# Minibinder against a Cupin 2 protein from Terriglobia: mutations at the interface

The most distinctive feature of this site is a tryptophan that follows directly after a histidine on one strand of the target. Both side chains are flat rings, and the histidine can also take part in hydrogen bonds. Around them the surface is mixed: acidic and amide side chains on one side, a greasy strand on the other, and arginines towards the far edge.

The target is a Cupin 2, conserved barrel domain protein from Terriglobia. The binder is a 94-residue helical minibinder. Structures and binding effects here all come from a structure prediction model; they are reasonable guesses, and nothing was measured.

Target sequence: MHRLLLAALFAATSLNGADGRIRIDNDFVRVIHAVTQPHVKGPMHRHELNRVIVYLDAGDLTVVSQDGHKDEQHWKAGQVAWAPAGGMHTSENVGAGPFRLVEVEIKRPAPAAAPVRKPALDPVAIDPRHNILLFDNPQVRVFRSWREPGGTEKMHEHTGSGRLVVLLTNLDAQIKAPDGAATPQHGTAGDVLWSGPVTHAATNTGSQRFEMVVIEIK

Starting binder sequence: DLEELEKLFKESLQSVLNNNAKSGEEYKIQAQTAASNLFSIILDLEDSDEALDFAKKMFDYALDRYPEEYKEEAKEVFDEKLDSMKNYFEARDE

Modelled complex:
Amino acid sequence: MHRLLLAALFAATSLNGADGRIRIDNDFVRVIHAVTQPHVKGPMHRHELNRVIVYLDAGDLTVVSQDGHKDEQHWKAGQVAWAPAGGMHTSENVGAGPFRLVEVEIKRPAPAAAPVRKPALDPVAIDPRHNILLFDNPQVRVFRSWREPGGTEKMHEHTGSGRLVVLLTNLDAQIKAPDGAATPQHGTAGDVLWSGPVTHAATNTGSQRFEMVVIEIK
Amino acid sequence: DLEELEKLFKESLQSVLNNNAKSGEEYKIQAQTAASNLFSIILDLEDSDEALDFAKKMFDYALDRYPEEYKEEAKEVFDEKLDSMKNYFEARDE
């Protein structure tokens, strides 16, 4: 009757008043692709988990809090936001067309101690020109990563519980392990990819610059 | 063009500051959010010197609106982000 339906309605309607599709639901994250239709006002809702939101398209939202306060938001494609849990609100896409976003709910509380990073293997430390730190808080570290065609990353390590990657562009890459094993990887703009801790280096084997948002779960 | 970007940043900053932070950690998260919003606004600008000058001005504006006891921490975040932006534009422009 309604237990399963209620859970689906909660997940879909609580995101932003739009249709959401769960892409990943593991022990660490729940990842939802949403398409927000213009002029559809979602129901009053609140979020139980802190989130990272990646806006795949530019878009305009009006968020109205329970007390009636309006927040008018203007997002650019590829923009990333930290969204704390709580707050009762509604939202509406007030732009001319639909826009896509990825909502990453963080299931795990902050660990007692931050993951230990080896400076010589930390992507943000060893290549700050191509790994642009956005946030570093107790639950996550988030950076934007990019590479020109033919470019090769230095060998680097992703630590912590694992990471979610949100592709901002198509991806054509060769991924090298420390032992030299190489594997192709391909993806499409908007794709989400989960992986556990790893040490690797990617080469851009495509004809265009690739970009992604990397969300490391601590 | 810059006038429009300035409006966008200032509106986004007001939203960030309205979250009523209650601790140094929450103010640090606010500063990171404001800095990341600014990066998103300027990363596609063709003139990197103009973009960096604009970013410095916007960080000065944001810092002026921070509570006095947290300005030093916010400034550290903004200074680190300016260096990060400079690194990005230098690589992009090569």
């Amino acid at each position: 009757m309604h237990r399963l339906l209620l859970a689906a309605l909660f997940a879909a309607t609580s995101l932003n008043g739009a249709d959401g599709r769960i892409r990943i639901d593991n022990d660490f994250v729940r990842v939802i692709h949403a398409v927000t239709q213009p002029h559809v006002k979602g129901p009053m809702h609140r979020h139980e988990l802190n989130r990272v939101i990646v806006y795949l398209d530019a878009g305009d939202l009006t968020v109205v809090s329970q007390d009636g306060h309006k927040d008018e938001q203007h997002w650019k494609a590829g923009q990333v936001a930290w969204a704390p849990a709580g707050g009762m609100h509604t939202s509406e896409n007030v732009g001319a067309g639909p826009f896509r976003l990825v909502e990453v709910e963080i299931k795990r509380p902050a660990p007692a101690a931050a993951p230990v990073r080896k400076p010589a293997l930390d992507p943000v430390a060893i290549d700050p020109r191509h790994n642009i730190l956005l946030f570093d808080n107790p639950q996550v570290r988030v950076f934007r990563s990019w590479r020109e065609p033919g470019g090769t990353e230095k060998m680097h390590e992703h630590t912590g519980s694992g990471r979610l990657v949100v592709l901002l562009t198509n991806l054509d890459a060769q991924i090298k392990a420390p032992d030299g094993a190489a594997t192709p990887q391909h993806g499409t703009a908007g794709d989400v990819l989960w992986s556990g801790p790893v040490t690797h280096a990617a080469t851009n084997t495509g004809s265009q610059r690739f970009e992604m948002v990397v969300i490391e779960i601590k | 063009d810059l006038e429009e970007l300035e409006k966008l940043f200032k509106e986004s900053l007001q939203s960030v500051l309205n979250n009523n932070a209650k601790s140094g950690e929450e103010y640090k998260i606010q500063a990171q959010t404001a800095a990341s919003n600014l990066f998103s606004i300027i990363l596609d600008l063709e003139d990197s010197d103009e973009a960096l000058d604009f970013a410095k001005k916007m960080f000065d504006y944001a810092l002026d609106r921070y509570p006095e006891e947290y300005k030093e921490e916010a400034k550290e975040v903004f200074d680190e982000k300016l260096d990060s932006m400079k690194n990005y534009f230098e690589a992009r422009d090569e």

The histidine and tryptophan are the target's His74 and Trp75. In the starting complex, three of the binder's helices supplied most of the contacts. Helix 1 lay near His74 and Asp71, with Leu8 against the former and Ser15 hydrogen-bonded to the latter. Helix 2 ran along the strand from Ile132 to Asn137. Helix 4 brought Tyr88 to Ile132, Trp146 and Arg209, while Glu94, just after it, formed a salt bridge with Arg129. The starting design was the first running best.

## 1. Serine 12 to glutamine and serine 15 to threonine

Binding to the target was examined for the variant with serine 12 to glutamine and serine 15 to threonine, and the result was a predicted gain over the running best. Both positions are on helix 1. Ser12 had made no steady contact with the target, whereas Gln12 hydrogen-bonded to the backbone of His74 and to Gln79, and lay against Trp75. Thr15 kept the hydrogen bond that Ser15 had made to Asp71.

Nearby, the binder's Leu8 also reached Lys76, and Glu11 gained contacts with His74, while Ser36 lost its hydrogen bond to the backbone of Leu134. The longer, polar glutamine probably suited this amide-rich patch, but the two mutations came together and the gain could not be divided between them. Both were carried forward.

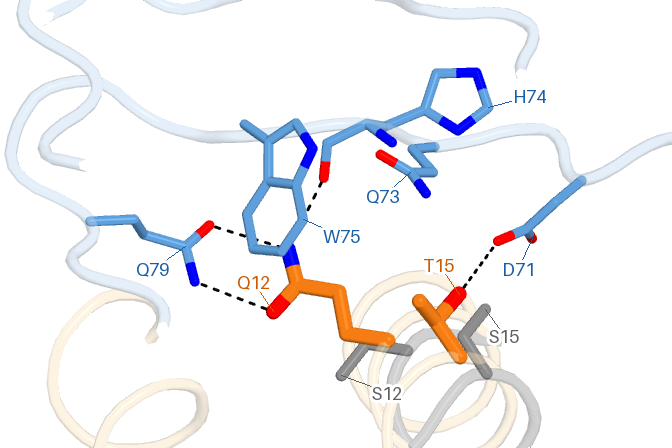
Close-up of serine 12 to glutamine and serine 15 to threonine, with old side chains in gray, new ones in orange and the target's Asp71, Gln73, His74, Trp75 and Gln79 in blue. Only one of the repeated predictions is pictured each time, with dashes for its possible hydrogen bonds; the text follows the consensus of the predictions, so the two can differ.

## 2. Lysine 81 to methionine

With lysine 81 to methionine included, the binder was predicted to outbind the running best. Residue 81 is on helix 4, beside the target's greasy strand. Lys81 had hydrogen-bonded to the backbone of Leu133; Met81 gave that up and touched Ile132 and Leu133 only lightly. On helix 1, Glu11 lost its contacts with His74, and Gln12 no longer lay against Trp75.

The tally of contacts therefore fell while the prediction improved, so contacts alone do not explain the result. One plausible reason is that an uncharged, greasy side chain sits more comfortably beside isoleucine and leucine than a charged one. Methionine 81 joined the running best.

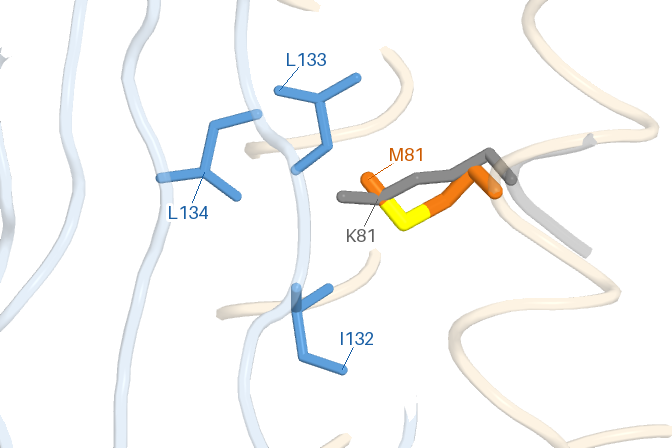
Close-up of lysine 81 to methionine, with the target's Ile132, Leu133 and Leu134.

## 3. Isoleucine 41 to aspartate

Re: isoleucine 41 to aspartate on this binder — it was predicted to bind the target far more loosely. Residue 41 is on helix 2, where Ile41 had brushed against Lys76. Asp41 formed a salt bridge with that lysine and a hydrogen bond to Gln79, and the backbone of the binder's Asn37 also hydrogen-bonded to Gln79.

Against those additions, Leu8 lost its packing on Lys76, and Gln12 lost its hydrogen bonds to both the His74 backbone and Gln79. The new charge pair may simply not have repaid the disruption to its neighbors. The running best kept isoleucine 41.

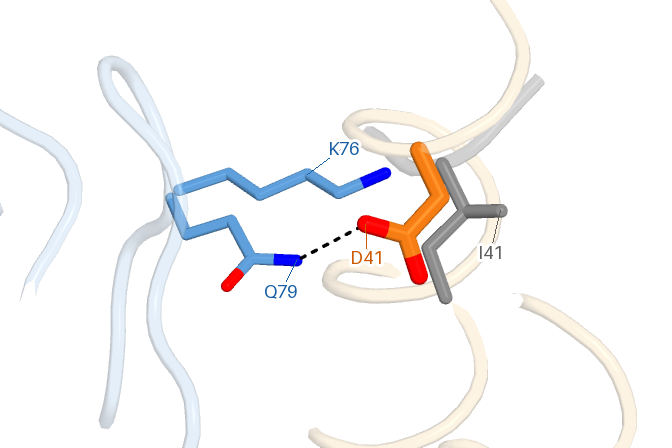
Close-up of isoleucine 41 to aspartate, with the target's Lys76 and Gln79.

## 4. Threonine 15 to serine

Versus the running best, the threonine 15 to serine variant was probably an equally good binder, by the model's prediction. This returned helix 1 to its original residue at position 15, now with Gln12 and Met81 in place. Thr15 and Ser15 both hydrogen-bonded to Asp71.

Both side chains carry a hydroxyl group, which is likely what matters beside an acidic residue; threonine's extra methyl group seemed to add little. That also hints that glutamine 12 brought most of the gain in the first variant. The running best kept threonine.

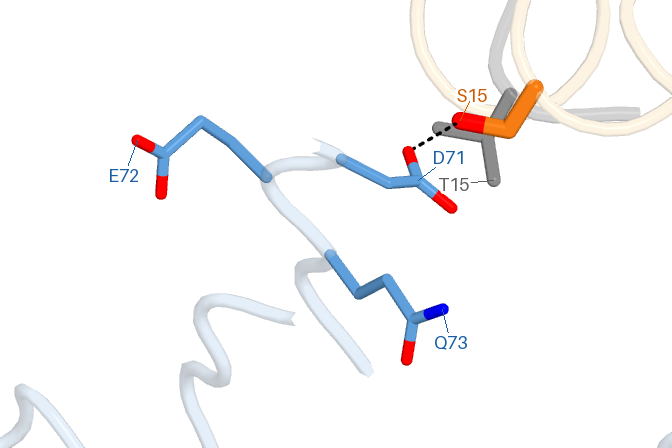
Close-up of threonine 15 to serine, with the target's Asp71, Glu72 and Gln73.

## 5. Isoleucine 29 to leucine and asparagine 87 to phenylalanine

Carrying isoleucine 29 to leucine and asparagine 87 to phenylalanine, the modelled complex appeared about as stable as the running best. On helix 2, Ile29 had packed against Trp82 and Asn137; Leu29 kept Trp82 but exchanged Asn137 for Phe135. On helix 4, Asn87 had rested on Arg129, and Phe87 covered Pro128 as well.

Met81 also packed more firmly on Ile132, and the binder's Glu90 formed a salt bridge with Arg129. The contacts do not show why these additions brought no predicted benefit, and one mutation could have masked the other. Neither was carried forward.

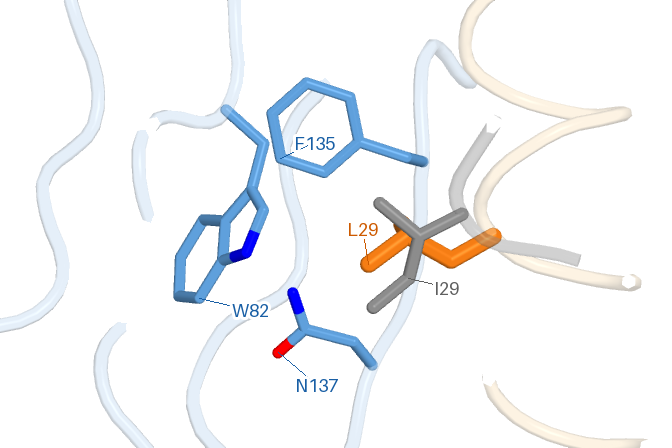
Close-up of isoleucine 29 to leucine, with the target's Trp82, Phe135 and Asn137.

## 6. Leucine 8 to proline and glutamate 11 to isoleucine

Binding to the target was examined for the variant with leucine 8 to proline and glutamate 11 to isoleucine, and the result was a predicted loss relative to the running best. Both residues are on helix 1. Leu8 had packed against His74 and Lys76, while Pro8 kept only a slight contact with His74. Glu11 had touched His74 lightly, and Ile11 did little more, grazing Glu72 and His74.

The smaller proline may have left His74 and Lys76 poorly covered, though the mutations were not separated and the fault could lie with either. The running best was unchanged.

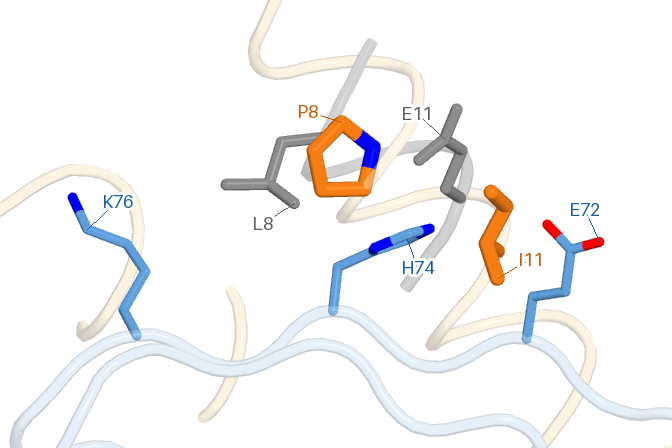
Close-up of leucine 8 to proline and glutamate 11 to isoleucine, with the target's Glu72, His74 and Lys76.

## 7. Phenylalanine 39 to glutamine

With phenylalanine 39 to glutamine included, the binder was predicted to underperform the running best by a wide margin. Residue 39 is on helix 2, where Phe39 packed against Ile132. Gln39 still lay against that isoleucine and added a hydrogen bond to Arg144. Over on helix 4, Tyr88 lost its packing on Arg209.

A polar amide is probably a poor replacement for a greasy aromatic ring beside isoleucine, and the new hydrogen bond did not make up the difference. Phenylalanine 39 stayed.

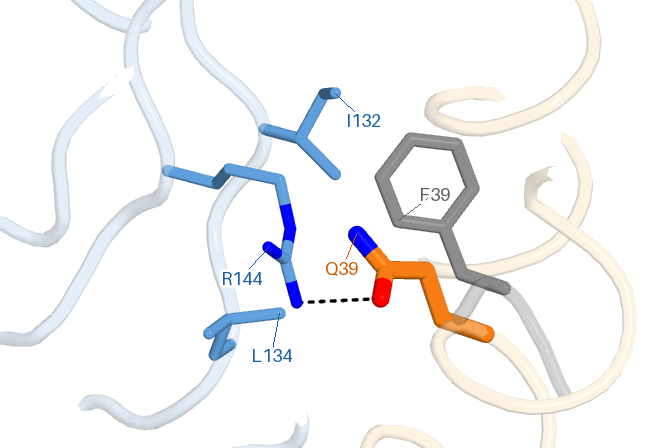
Close-up of phenylalanine 39 to glutamine, with the target's Ile132, Leu134 and Arg144.

## 8. Methionine 81 to isoleucine

Re: methionine 81 to isoleucine on this binder — it was predicted to bind the target far more loosely. Met81, on helix 4, had lightly touched Ile132 and Leu133; Ile81 lightly touched Leu133 and Leu134 instead. Tyr88 again lost its packing on Arg209.

Both side chains are greasy, so polarity cannot account for the drop. The difference in size and shape may, but the contact changes look small for so large an effect. Methionine 81 was retained.

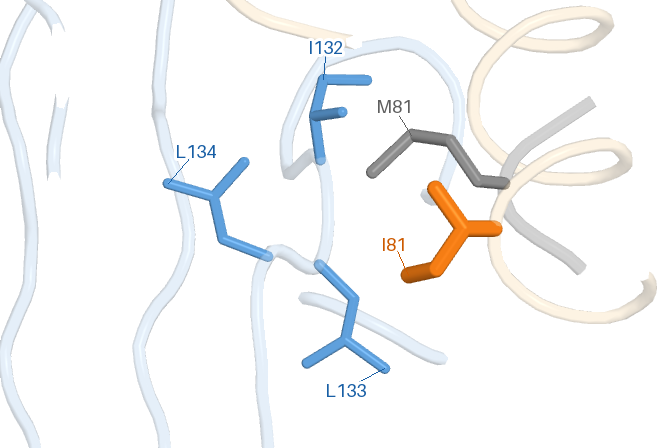
Close-up of methionine 81 to isoleucine, with the target's Ile132, Leu133 and Leu134.

## 9. Asparagine 19 to glutamine and serine 36 to alanine

Versus the running best, the variant with asparagine 19 to glutamine and serine 36 to alanine was probably the stronger binder, by the model's prediction. Asn19, in a loop, had made no steady contact, while the longer Gln19 packed against Pro84. On helix 2, Ser36 had packed on Leu134; Ala36 covered both Leu134 and Phe135. Gln12 also settled back against Trp75.

Swapping a hydroxyl for a small greasy group plausibly suits a leucine and a phenylalanine, but the share of each mutation is unknown. Both became part of the running best.

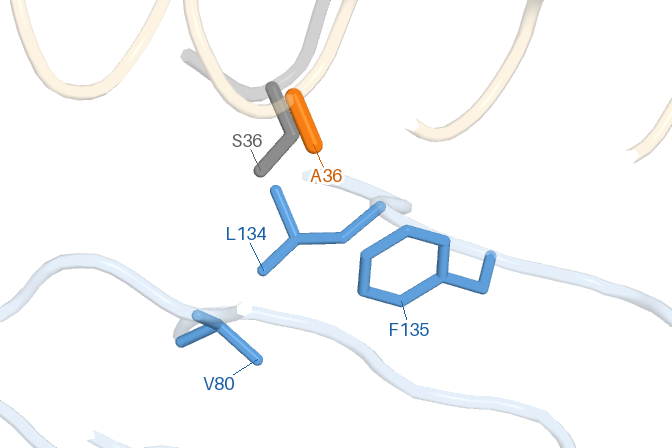
Close-up of serine 36 to alanine, with the target's Val80, Leu134 and Phe135.

## 10. Glutamine 32 to methionine and alanine 36 to isoleucine

Carrying glutamine 32 to methionine and alanine 36 to isoleucine, the modelled complex appeared far less stable than the running best. Both positions are on helix 2. Gln32 had packed against Phe135 and hydrogen-bonded to the backbone of Asp136, and Ala36 had packed on Leu134 and Phe135.

The model could not place either new side chain reliably, so there were no trustworthy new contacts to compare. Methionine cannot replace glutamine's amide, and isoleucine is much bulkier than alanine; either change could have contributed. Neither was carried forward.

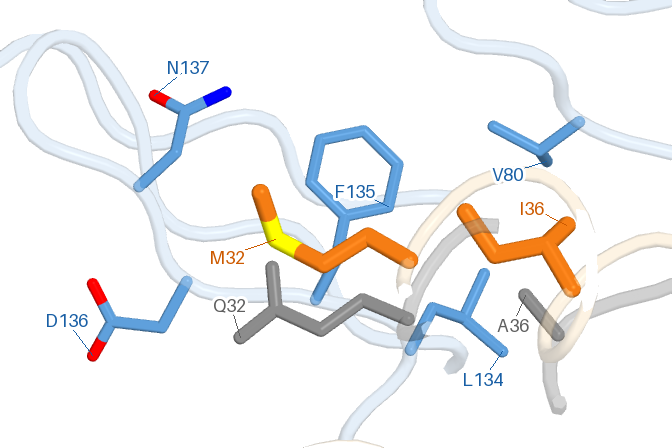
Close-up of glutamine 32 to methionine and alanine 36 to isoleucine, with the target's Val80, Leu134, Phe135, Asp136 and Asn137.

## 11. Threonine 33 to serine

Binding to the target was examined for the threonine 33 to serine variant, and the result was a predicted gain over the running best. Residue 33 is on helix 2, facing Phe135, and both the old threonine and the new serine packed against that ring.

The listed contacts were the same before and after, so they do not explain the improvement. The smaller side chain may have eased the fit beside the bulky phenylalanine, but that is only a guess. Serine 33 was carried forward.

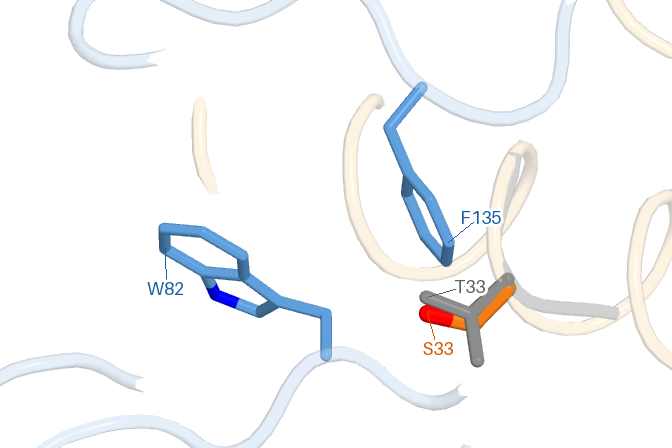
Close-up of threonine 33 to serine, with the target's Trp82 and Phe135.

## 12. Leucine 8 to glutamine and alanine 36 to isoleucine

With leucine 8 to glutamine and alanine 36 to isoleucine included, the binder was predicted to underperform the running best by a wide margin. Leu8 had packed on His74 and Lys76; Gln8 only grazed His74. Ile36 held the same partners as Ala36, Leu134 and Phe135, and the binder's Phe39, Glu80 and Met81 gained packing along Leu133 and Leu134.

Elsewhere, Glu11 lost a hydrogen bond to His74, Gln12 lost one to Gln79, and Gln19 left Pro84. Extra packing on the greasy strand apparently did not offset the losses around helix 1, perhaps because polar glutamine replaced leucine's greasy cover. The effects remained entangled, and the running best stood.

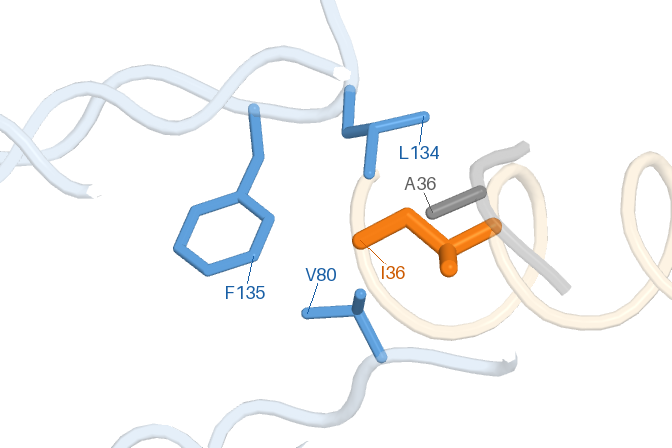
Close-up of alanine 36 to isoleucine, with the target's Val80, Leu134 and Phe135.

## 13. Glutamine 19 to isoleucine and glutamine 32 to phenylalanine

Re: glutamine 19 to isoleucine and glutamine 32 to phenylalanine on this binder — it was predicted to bind the target far more loosely. In the loop, Ile19 kept the packing on Pro84 and added the target's Leu5. On helix 2, Phe32 packed on Leu133, Phe135 and Asp136, but the hydrogen bond from Gln32 to the backbone of Asp136 was gone.

Met81 gained packing on Leu133, while Thr15 lost its packing on Asp71 and Ser33 its packing on Phe135. Phenylalanine has no polar group to replace the lost hydrogen bond, which may have mattered, though the pair was not split. Both glutamines stayed.

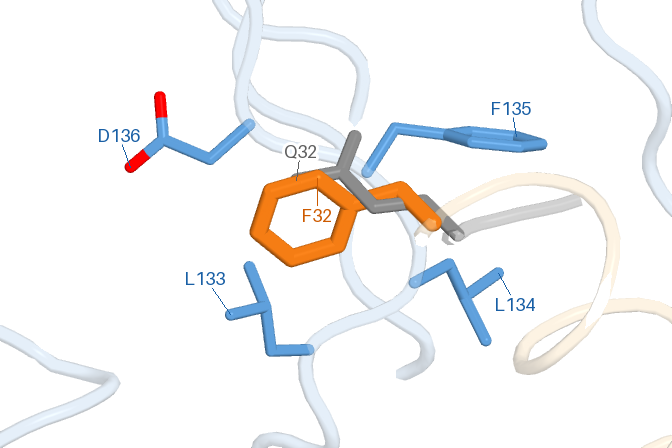
Close-up of glutamine 32 to phenylalanine, with the target's Leu133, Leu134, Phe135 and Asp136.

## 14. Serine 40 to glutamine

Versus the running best, the serine 40 to glutamine variant was probably an equally good binder, by the model's prediction. Ser40, on helix 2, had packed only on Gln79. Gln40 reached much further, packing on Gln79, Val80, Leu134 and Arg144, with hydrogen bonds to the backbone of Val80 and to Arg144.

Glu11 and Phe39 gained packing too, but Ser33 and Ala36 both lost contact with Phe135. Those losses may have cancelled the gains. Serine 40 remained in the running best.

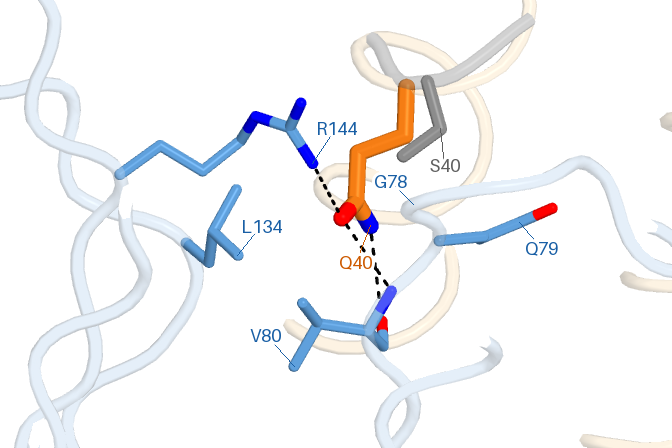
Close-up of serine 40 to glutamine, with the target's Gly78, Gln79, Val80, Leu134 and Arg144.

## 15. Threonine 15 to serine, in the updated running best

Carrying threonine 15 to serine, the modelled complex appeared about as stable as the running best. The surroundings now included Gln19, Ser33 and Ala36. Thr15 had both hydrogen-bonded to Asp71 and packed against it; Ser15 kept only the hydrogen bond.

As in the earlier background, the shared hydroxyl seemed to be enough. Threonine was retained.

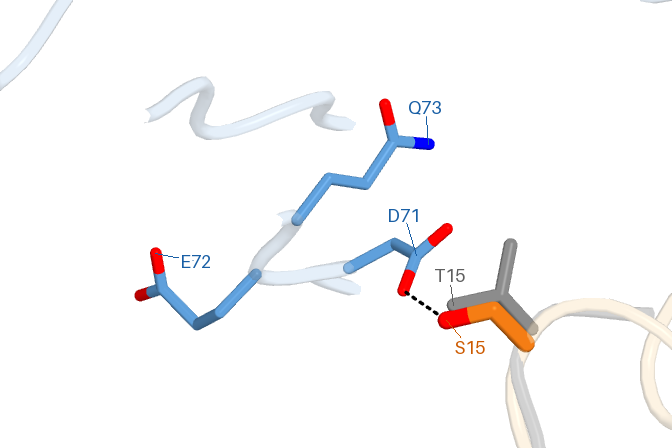
Close-up of threonine 15 to serine, with the target's Asp71, Glu72 and Gln73.

## The overall best design

The overall best was the variant that introduced serine 33. It differed from the starting design by glutamine 12, threonine 15, glutamine 19, serine 33, alanine 36 and methionine 81, and was predicted to bind far better than the start.

Final binder sequence: DLEELEKLFKEQLQTVLNQNAKSGEEYKIQAQSAAANLFSIILDLEDSDEALDFAKKMFDYALDRYPEEYKEEAKEVFDEMLDSMKNYFEARDE

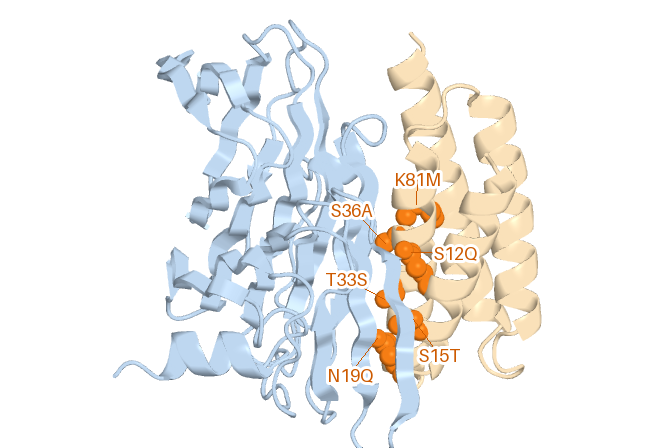
The whole final complex, with the target in pale blue, the binder in pale orange and the side chains that differ from the start as orange spheres.

## What this target wants from a binder

The predictions favor a helix 1 that combines greasy cover with hydrogen bonding. Leucine at position 8 suits His74 and Lys76; both variants that replaced it did worse, though each carried a second mutation. Glutamine at 12 can serve the His74 backbone and Gln79, and a small hydroxyl residue at 15, either serine or threonine, suits Asp71.

Along helix 2, the predictions favor phenylalanine at 39 against Ile132, and small residues at 33 and 36 beside Phe135 and Leu134. Isoleucine at 36 is best treated with caution, since it appeared in two much weaker pairs but never alone. Glutamine at 32, which both packs on Phe135 and bonds to the Asp136 backbone, also looks worth keeping, with the same reservation. Position 29 tolerated leucine in a paired variant, and position 40 accepted either serine or glutamine.

On helix 4, methionine at 81 was favored over both lysine and isoleucine, so greasiness alone is not enough there. Tyr88, against Ile132, Trp146 and Arg209, and Glu94, paired with Arg129, were never varied; their contacts make them sensible to keep, but their importance is untested.

The main thing to avoid is judging a mutation by its new contacts alone. Aspartate at 41 gained a salt bridge and glutamine at 39 a hydrogen bond, yet both were predicted to be much weaker. On this surface, the predictions favor keeping the existing greasy and hydrogen-bonded contacts intact over adding a single new polar one.